Biochemist: This site on a protein-tyrosine-phosphatase mixes basic side chains and serines with a helix bearing both charged and greasy residues. A binder has to pair with those charges while covering the hydrocarbon between them.

The target sequence is: MERWFHPSVSGVDAEKLLLERGFDGSFLARLSSSNPGAFTLSVRRGKEVTHIKIQNNGDFFDLYGGEKFATLSELVQYYMENGGQLKEKNGQIIELKQPLICAEPTTER

The starting minibinder, 77 residues long, is: GLDDIKLPVDPHKFEDENGKPMIAFFFLPEDAEDDDDFYVFKYYVNSDDAKDISEKEYERYKRIAERKAKEIILKNQ

Predicted structure:
Amino acid sequence: MERWFHPSVSGVDAEKLLLERGFDGSFLARLSSSNPGAFTLSVRRGKEVTHIKIQNNGDFFDLYGGEKFATLSELVQYYMENGGQLKEKNGQIIELKQPLICAEPTTER
Amino acid sequence: GLDDIKLPVDPHKFEDENGKPMIAFFFLPEDAEDDDDFYVFKYYVNSDDAKDISEKEYERYKRIAERKAKEIILKNQ
């Protein structure tokens, strides 16, 4: 799985990590607690963090609308490369600018 | 009821996009089914000599955040 995937991170933990280590546009993906087999994107915008459900219905991945993808990685790459395509329910644009990297064992002291 | 509201987890210090210090308070409703079903309230820290928010300022923000969380949960019931 990709370096932006954090398999053991909850929603509260994702918010804390993004506020502590992230910047505007920092994001991570994590497991959905409410929909097994599906995922959640957590994205920082300024001082706010938004949590966006990713559908996995067995046929494709999407954000419950919009472009459909064969894999989670393709979905994440698409929205990283196509700023302005990701919107909240209130119409605010959210950009995936840089991944929050899951910690590497060799970089810790 | 209001007794269904869990008290906040440990507050978290962070910086806004301009490097200004802030503190976040998290509240997880007792009946949350999704780990995205929490409330977070963020406040600017008045004293920015930065190591720690004063106890008085912390308690003030904690009380305000608790009141707001309870109001929101009551409205959603």

How do they meet?

Structural biologist: Every structure and outcome here is a computed prediction, plausible but not checked by experiment. An acidic binder loop faces target Arg30, Ser33, Ser34 and Lys53. The binder's strands lie across the target helix that includes Val12 and Leu19, and reach the loop holding target Lys47.

Biochemist: Each variant builds on the best design so far, initially the starting one. What does Phe14Leu+Tyr44Phe do?

Structural biologist: It gives a large predicted loss. Phe14, on the binder's first strand, rests against target Leu19 and Lys47, while Tyr44, on its third strand, only grazes that lysine. The variant has no reliable placement on the target. Losing the Phe14 ring is a plausible cause, but this pair cannot separate that from losing the tyrosine hydroxyl.

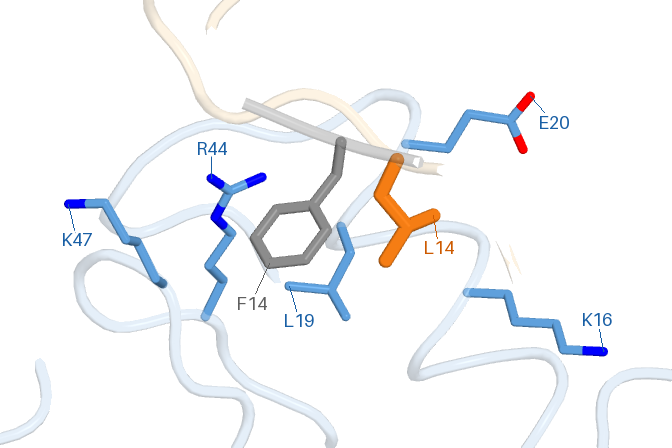
Phe14Leu is shown with the old side chain in gray, the new one in orange, and target residues including Leu19 and Lys47 in blue. These views use one predicted model apiece and draw its polar contacts as dashes; a bond that most other predictions lack is treated as absent in the text.

Biochemist: What about His12Gln+Glu33Tyr?

Structural biologist: It far outperforms the starting design in silico. On the first strand, Gln12 keeps the histidine's contact with target Lys16 and Glu20, though not its hydrogen bond to the Lys16 backbone. In the binder loop, Glu33 only brushes target Ser33, whereas Tyr33 settles against target Ser34. The ring may add useful contact surface, but neither substitution can be credited alone. Both carry forward.

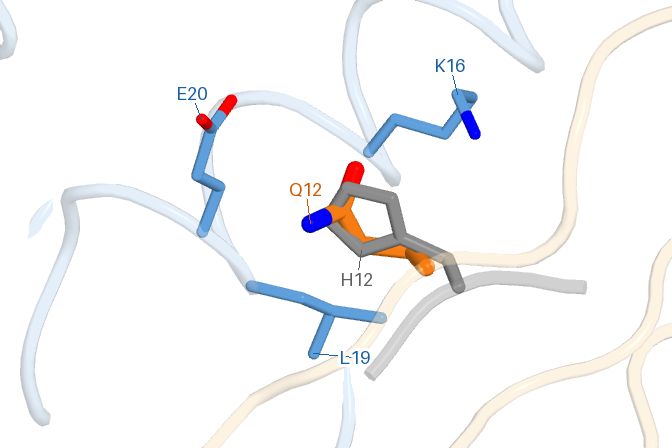
His12Gln is shown beside target Lys16, Leu19 and Glu20.

Biochemist: How does Asp34Ser fare on that background?

Structural biologist: It underperforms in silico. Binder Asp34, in the acidic loop, hydrogen-bonds to target Ser33 and Ser34 and forms a salt bridge with Lys53. The shorter, neutral serine loses the bridge and scarcely reaches the target serines, which probably explains the loss. Asp34 stays.

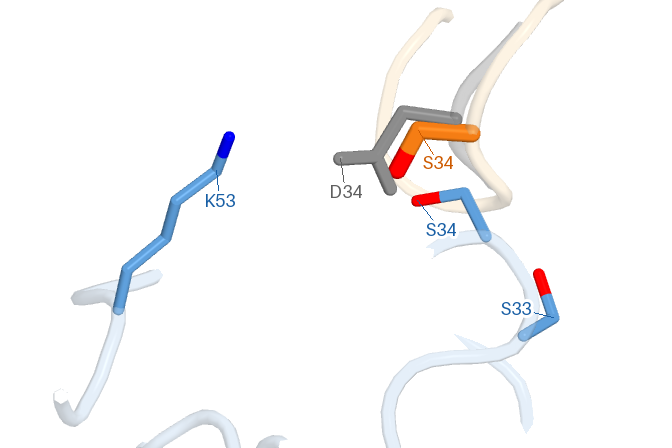
Asp34Ser appears with target Ser33, Ser34 and Lys53.

Biochemist: And Phe14Trp+Tyr33Phe?

Structural biologist: The predicted loss is large, and no dependable complex emerges. Tryptophan may be too bulky where binder Phe14 meets target Leu19 and Lys47. However, the binder ring beside target Ser34 also loses its hydroxyl, so the cause is unresolved.

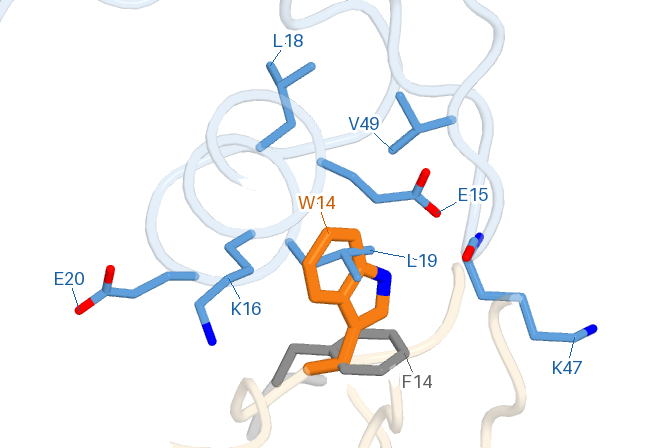
Phe14Trp is drawn among target residues including Leu19 and Lys47.

Biochemist: What happens with Asp10Tyr+Gln12Met?

Structural biologist: This variant underperforms badly in silico. Binder Asp10, in a loop, hydrogen-bonds through its backbone to target Lys16, and binder Gln12 lies against target Lys16 and Glu20. The new contacts are uncertain. More hydrophobic side chains may suit this charged edge of the helix poorly, although tyrosine could in principle keep the backbone bond.

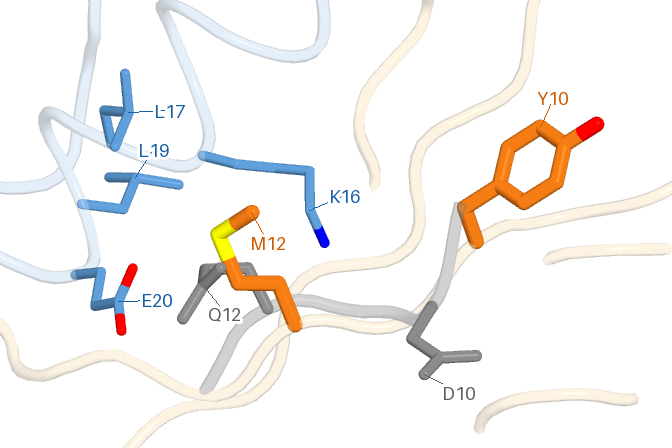
Asp10Tyr+Gln12Met is shown near target Lys16, Leu17, Leu19 and Glu20.

Biochemist: What comes of Ala24Ile+Val40Tyr?

Structural biologist: A large predicted loss. Ala24, on the binder's second strand, just reaches target Leu19, and Val40, on its third, just reaches target Glu15. With both enlarged, the binder has no clear position. Light contact need not mean spare room, and the extra bulk may hold the sheet away from the helix.

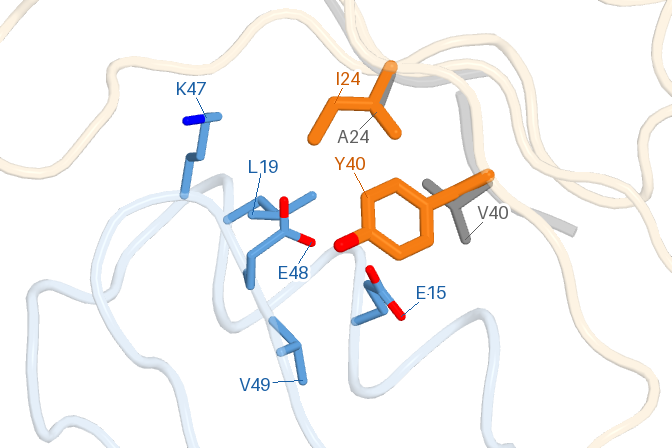
Ala24Ile+Val40Tyr appears with target residues including Glu15 and Leu19.

Biochemist: How about Tyr61Leu?

Structural biologist: It comes out about level in silico. Position 61 is in the binder's helix, where neither tyrosine nor leucine keeps any lasting contact with the target. That fits the lack of effect, and Tyr61 is retained.

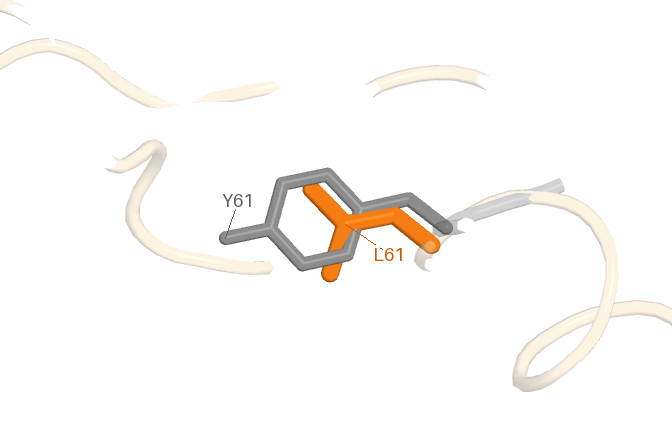
Tyr61Leu is shown with no target residue close enough to draw.

Biochemist: What does Asp16Trp+Val40Ile do?

Structural biologist: It underperforms by a wide margin in silico, leaving the binding arrangement undefined. Binder Asp16, on the first strand, skims target Arg44 and Lys47, so tryptophan removes a negative charge near basic groups. Isoleucine adds bulk near target Glu15. Either change could be responsible.

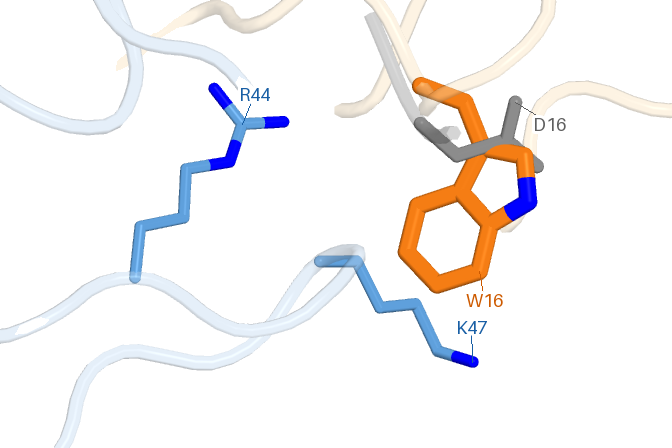
Asp16Trp is drawn beside target Arg44 and Lys47.

Biochemist: And Phe38Trp?

Structural biologist: That substitution alone brings a large predicted loss. Binder Phe38 extends from a loop to nestle among target Gly11, Val12, Glu15 and His51. The tryptophan variant cannot be placed with confidence, suggesting that this niche fits a phenyl ring but not the larger indole.

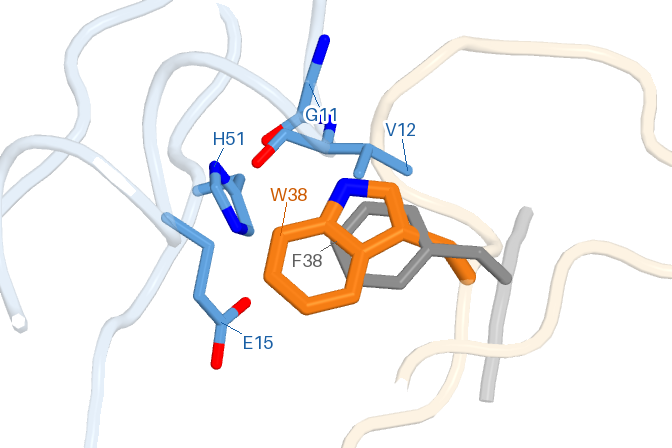
Phe38Trp is shown among target Gly11, Val12, Glu15 and His51.

Biochemist: What is the result for Phe26Asp+Asp36Glu?

Structural biologist: A heavy predicted loss, with no trustworthy new contacts. Phe26, on the binder's second strand, covers target Val12, Glu15 and Lys16, so aspartate would replace a nonpolar cover with a charge near another acid. Binder loop residue Asp36 forms salt bridges with target Arg30 and Lys53 and touches His51. Glutamate keeps that charge, but its extra length may spoil the geometry.

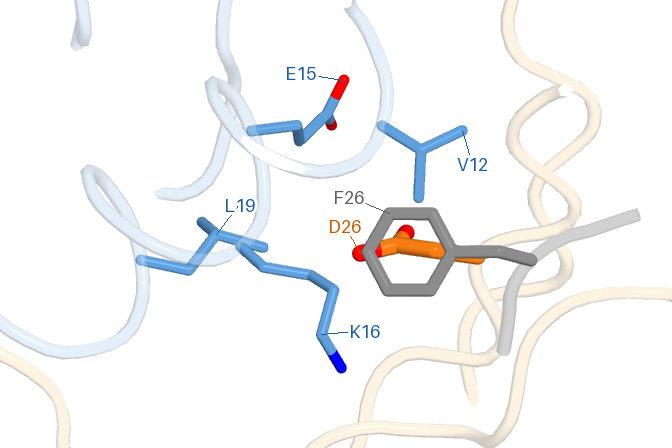
Phe26Asp appears with target Val12, Glu15, Lys16 and Leu19.

Biochemist: How does Lys13Tyr do?

Structural biologist: It markedly underperforms in silico. Binder Lys13, on the first strand, makes only glancing contact with target Glu20, yet the variant has no reliable fit. Lost charge attraction is possible, but the contacts do not explain so large an effect.

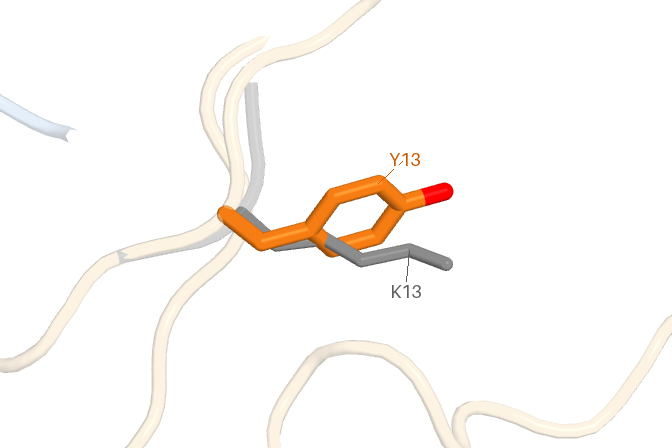
Lys13Tyr is drawn with no target residue near enough to include.

Biochemist: What about Phe14His+Lys42Gln?

Structural biologist: The pair produces a large predicted loss. Lys42, on the binder's third strand, forms salt bridges with target Glu15 and Glu48 and joins binder Phe14 against target Leu19 and Lys47. Glutamine removes the charge, and histidine makes the neighbouring ring smaller and more polar. Both could contribute, though the variant's position is too uncertain to tell.

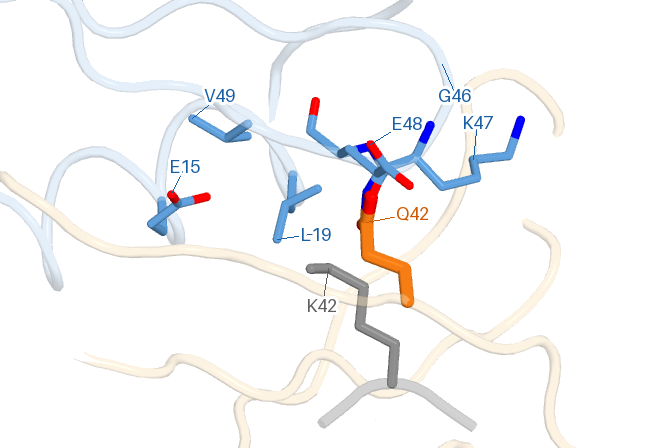
Lys42Gln is shown with target residues including Glu15, Leu19, Lys47 and Glu48.

Biochemist: And Phe14Leu by itself?

Structural biologist: It underperforms severely in silico, with no convincing complex, and here the cause is isolated to binder position 14. Leucine is still hydrophobic, so target Leu19 and the hydrocarbon stem of Lys47 seem to need the reach or flat face of phenylalanine.

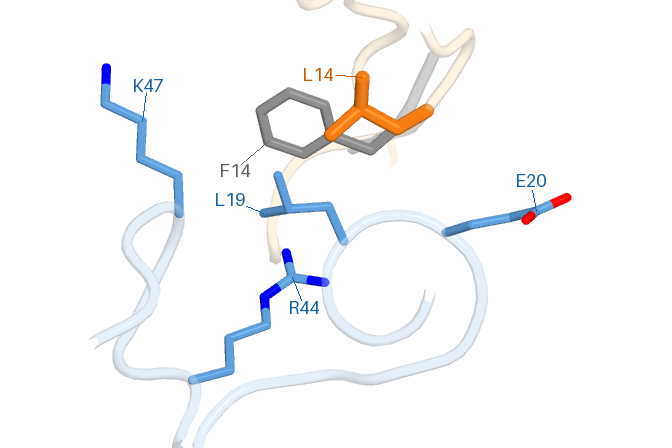
Phe14Leu appears beside target Leu19, Glu20, Arg44 and Lys47.

Biochemist: What happens with Phe14Trp+Asp16Gln?

Structural biologist: Again the predicted loss is large, and the interface is unresolved. Glutamine removes the binder's charge near target Arg44 and Lys47, while tryptophan enlarges the ring against target Leu19 and Lys47. Both variants containing Trp14 fare poorly, consistent with a size limit, but neither tests it alone.

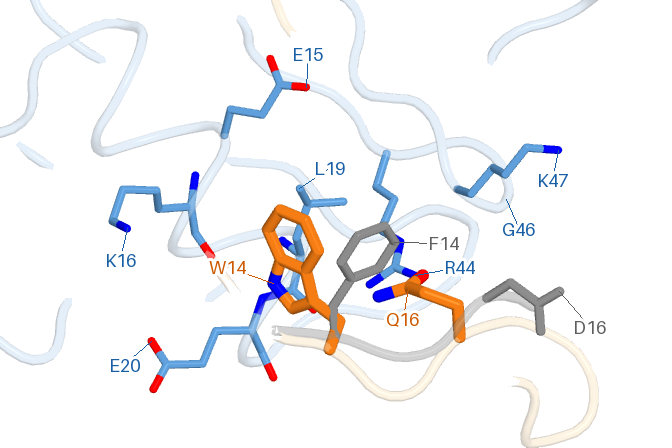
Phe14Trp+Asp16Gln is drawn with target residues including Leu19, Arg44 and Lys47.

Biochemist: What does Lys6Phe do?

Structural biologist: It gives a predicted gain. Neither lysine nor phenylalanine at this binder loop position stays in touch with the target, so the contacts offer no explanation. Phe6 joins Gln12 and Tyr33 in the best design so far.

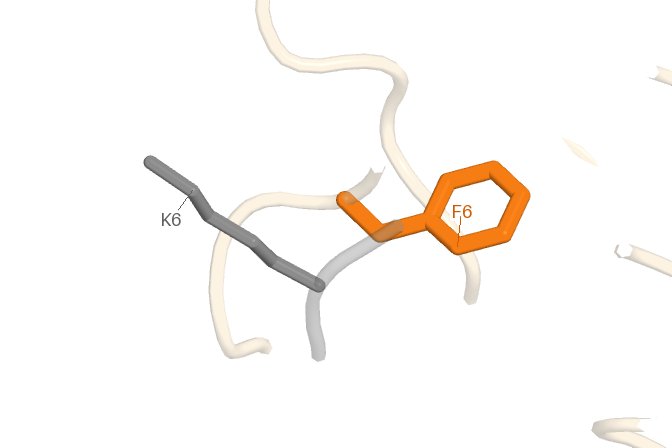
Lys6Phe is shown with no target residue within drawing range.

Biochemist: How does Phe26Arg compare with that design?

Structural biologist: It greatly underperforms in silico. The binder ring lying over target Val12, Glu15 and Lys16 gives way to a flexible cation, and no dependable arrangement results. Although arginine might pair with the glutamate, this patch apparently prefers nonpolar cover, which also fits the variant containing Phe26Asp.

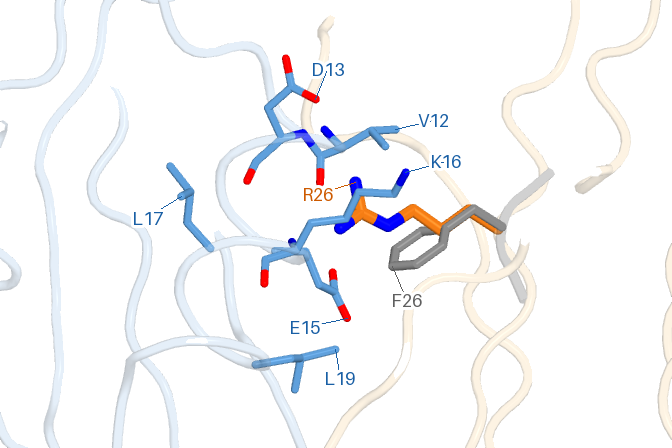
Phe26Arg appears near target residues including Val12, Glu15 and Lys16.

Biochemist: And Asp35Ile?

Structural biologist: A steep predicted loss follows. Binder Asp35, in the acidic loop, forms a salt bridge with target Arg30, hydrogen-bonds to Ser33 and the Gly11 backbone, and sits against Ser10. The variant's contacts cannot be assigned, but an isoleucine side chain offers neither charge nor hydrogen bonds and would probably leave this polar pocket unsatisfied.

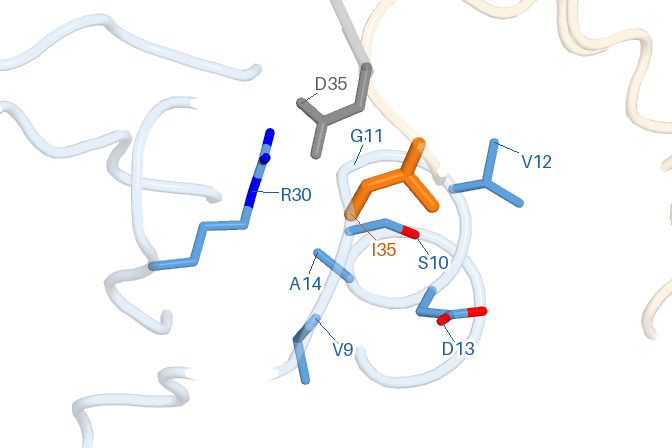
Asp35Ile is shown with target residues including Ser10, Gly11 and Arg30.

Biochemist: What comes of Val9Trp+Glu17Asp?

Structural biologist: It underperforms sharply in silico, with no settled placement. Both positions are in binder loops: Val9 lightly touches target Val12 and Lys16, and Glu17 leans on target Gly46. Tryptophan might crowd the helix, or the shorter aspartate might fall short of the glycine.

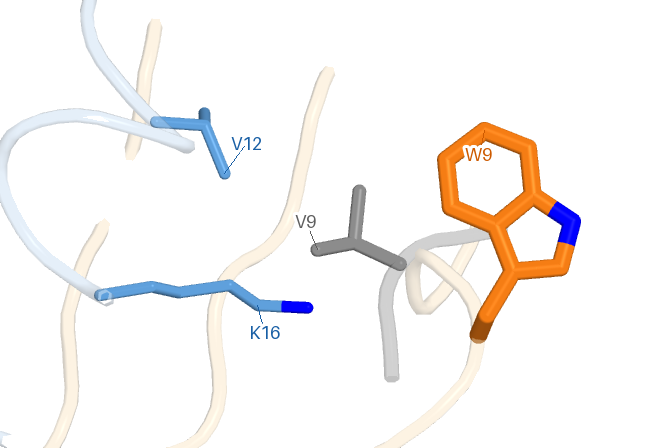
Val9Trp is drawn beside target Val12 and Lys16.

Biochemist: How about Met22Lys+Asp35Tyr?

Structural biologist: The predicted loss is large, and the new contacts are unclear. Met22, on the binder's second strand, lies against target Lys47, so lysine would bring like charges together. Tyrosine removes the carboxylate paired with target Arg30. That echoes Asp35Ile, though here either substitution could do the damage.

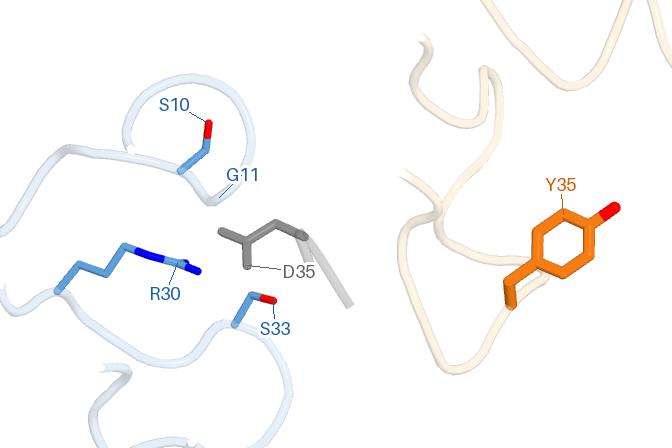
Asp35Tyr appears with target Ser10, Gly11, Arg30 and Ser33.

Biochemist: Which design is best overall?

Structural biologist: The one carrying Lys6Phe+His12Gln+Glu33Tyr. It far outperforms the start in silico, and its interface is predicted with confidence.

Its sequence is: GLDDIFLPVDPQKFEDENGKPMIAFFFLPEDAYDDDDFYVFKYYVNSDDAKDISEKEYERYKRIAERKAKEIILKNQ

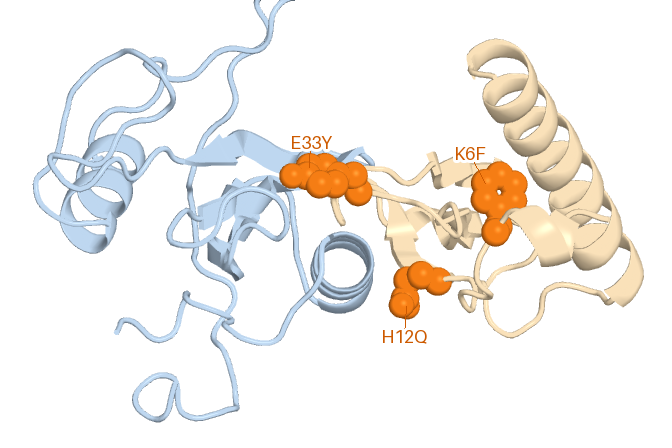
The final complex shows the target in pale blue and the binder in pale orange, with the side chains from Lys6Phe+His12Gln+Glu33Tyr as orange spheres.

Biochemist: So what does this target want from a binder?

Structural biologist: The predictions favor an acidic loop beside closely fitted phenyl rings. Binder Asp34, Asp35 and Asp36 supply carboxylates to the region around target Arg30 and Lys53. Binder Phe14 covers target Leu19 and Lys47, while binder Phe26 and Phe38 cover the helix around target Val12 and Glu15. Binder Lys42 pairs with target Glu15 and Glu48, and binder Met22 gives target Lys47 a nonpolar neighbour, although these two, like Asp36, are only changed alongside other residues.

Around that core, the predictions favor binder Gln12 and Tyr33 together, and Phe6 for reasons the contacts leave open. They argue against removing the charge from Asp34 or Asp35, resizing or charging the interface phenylalanines, and assuming that a lightly touching position has room for a bigger side chain.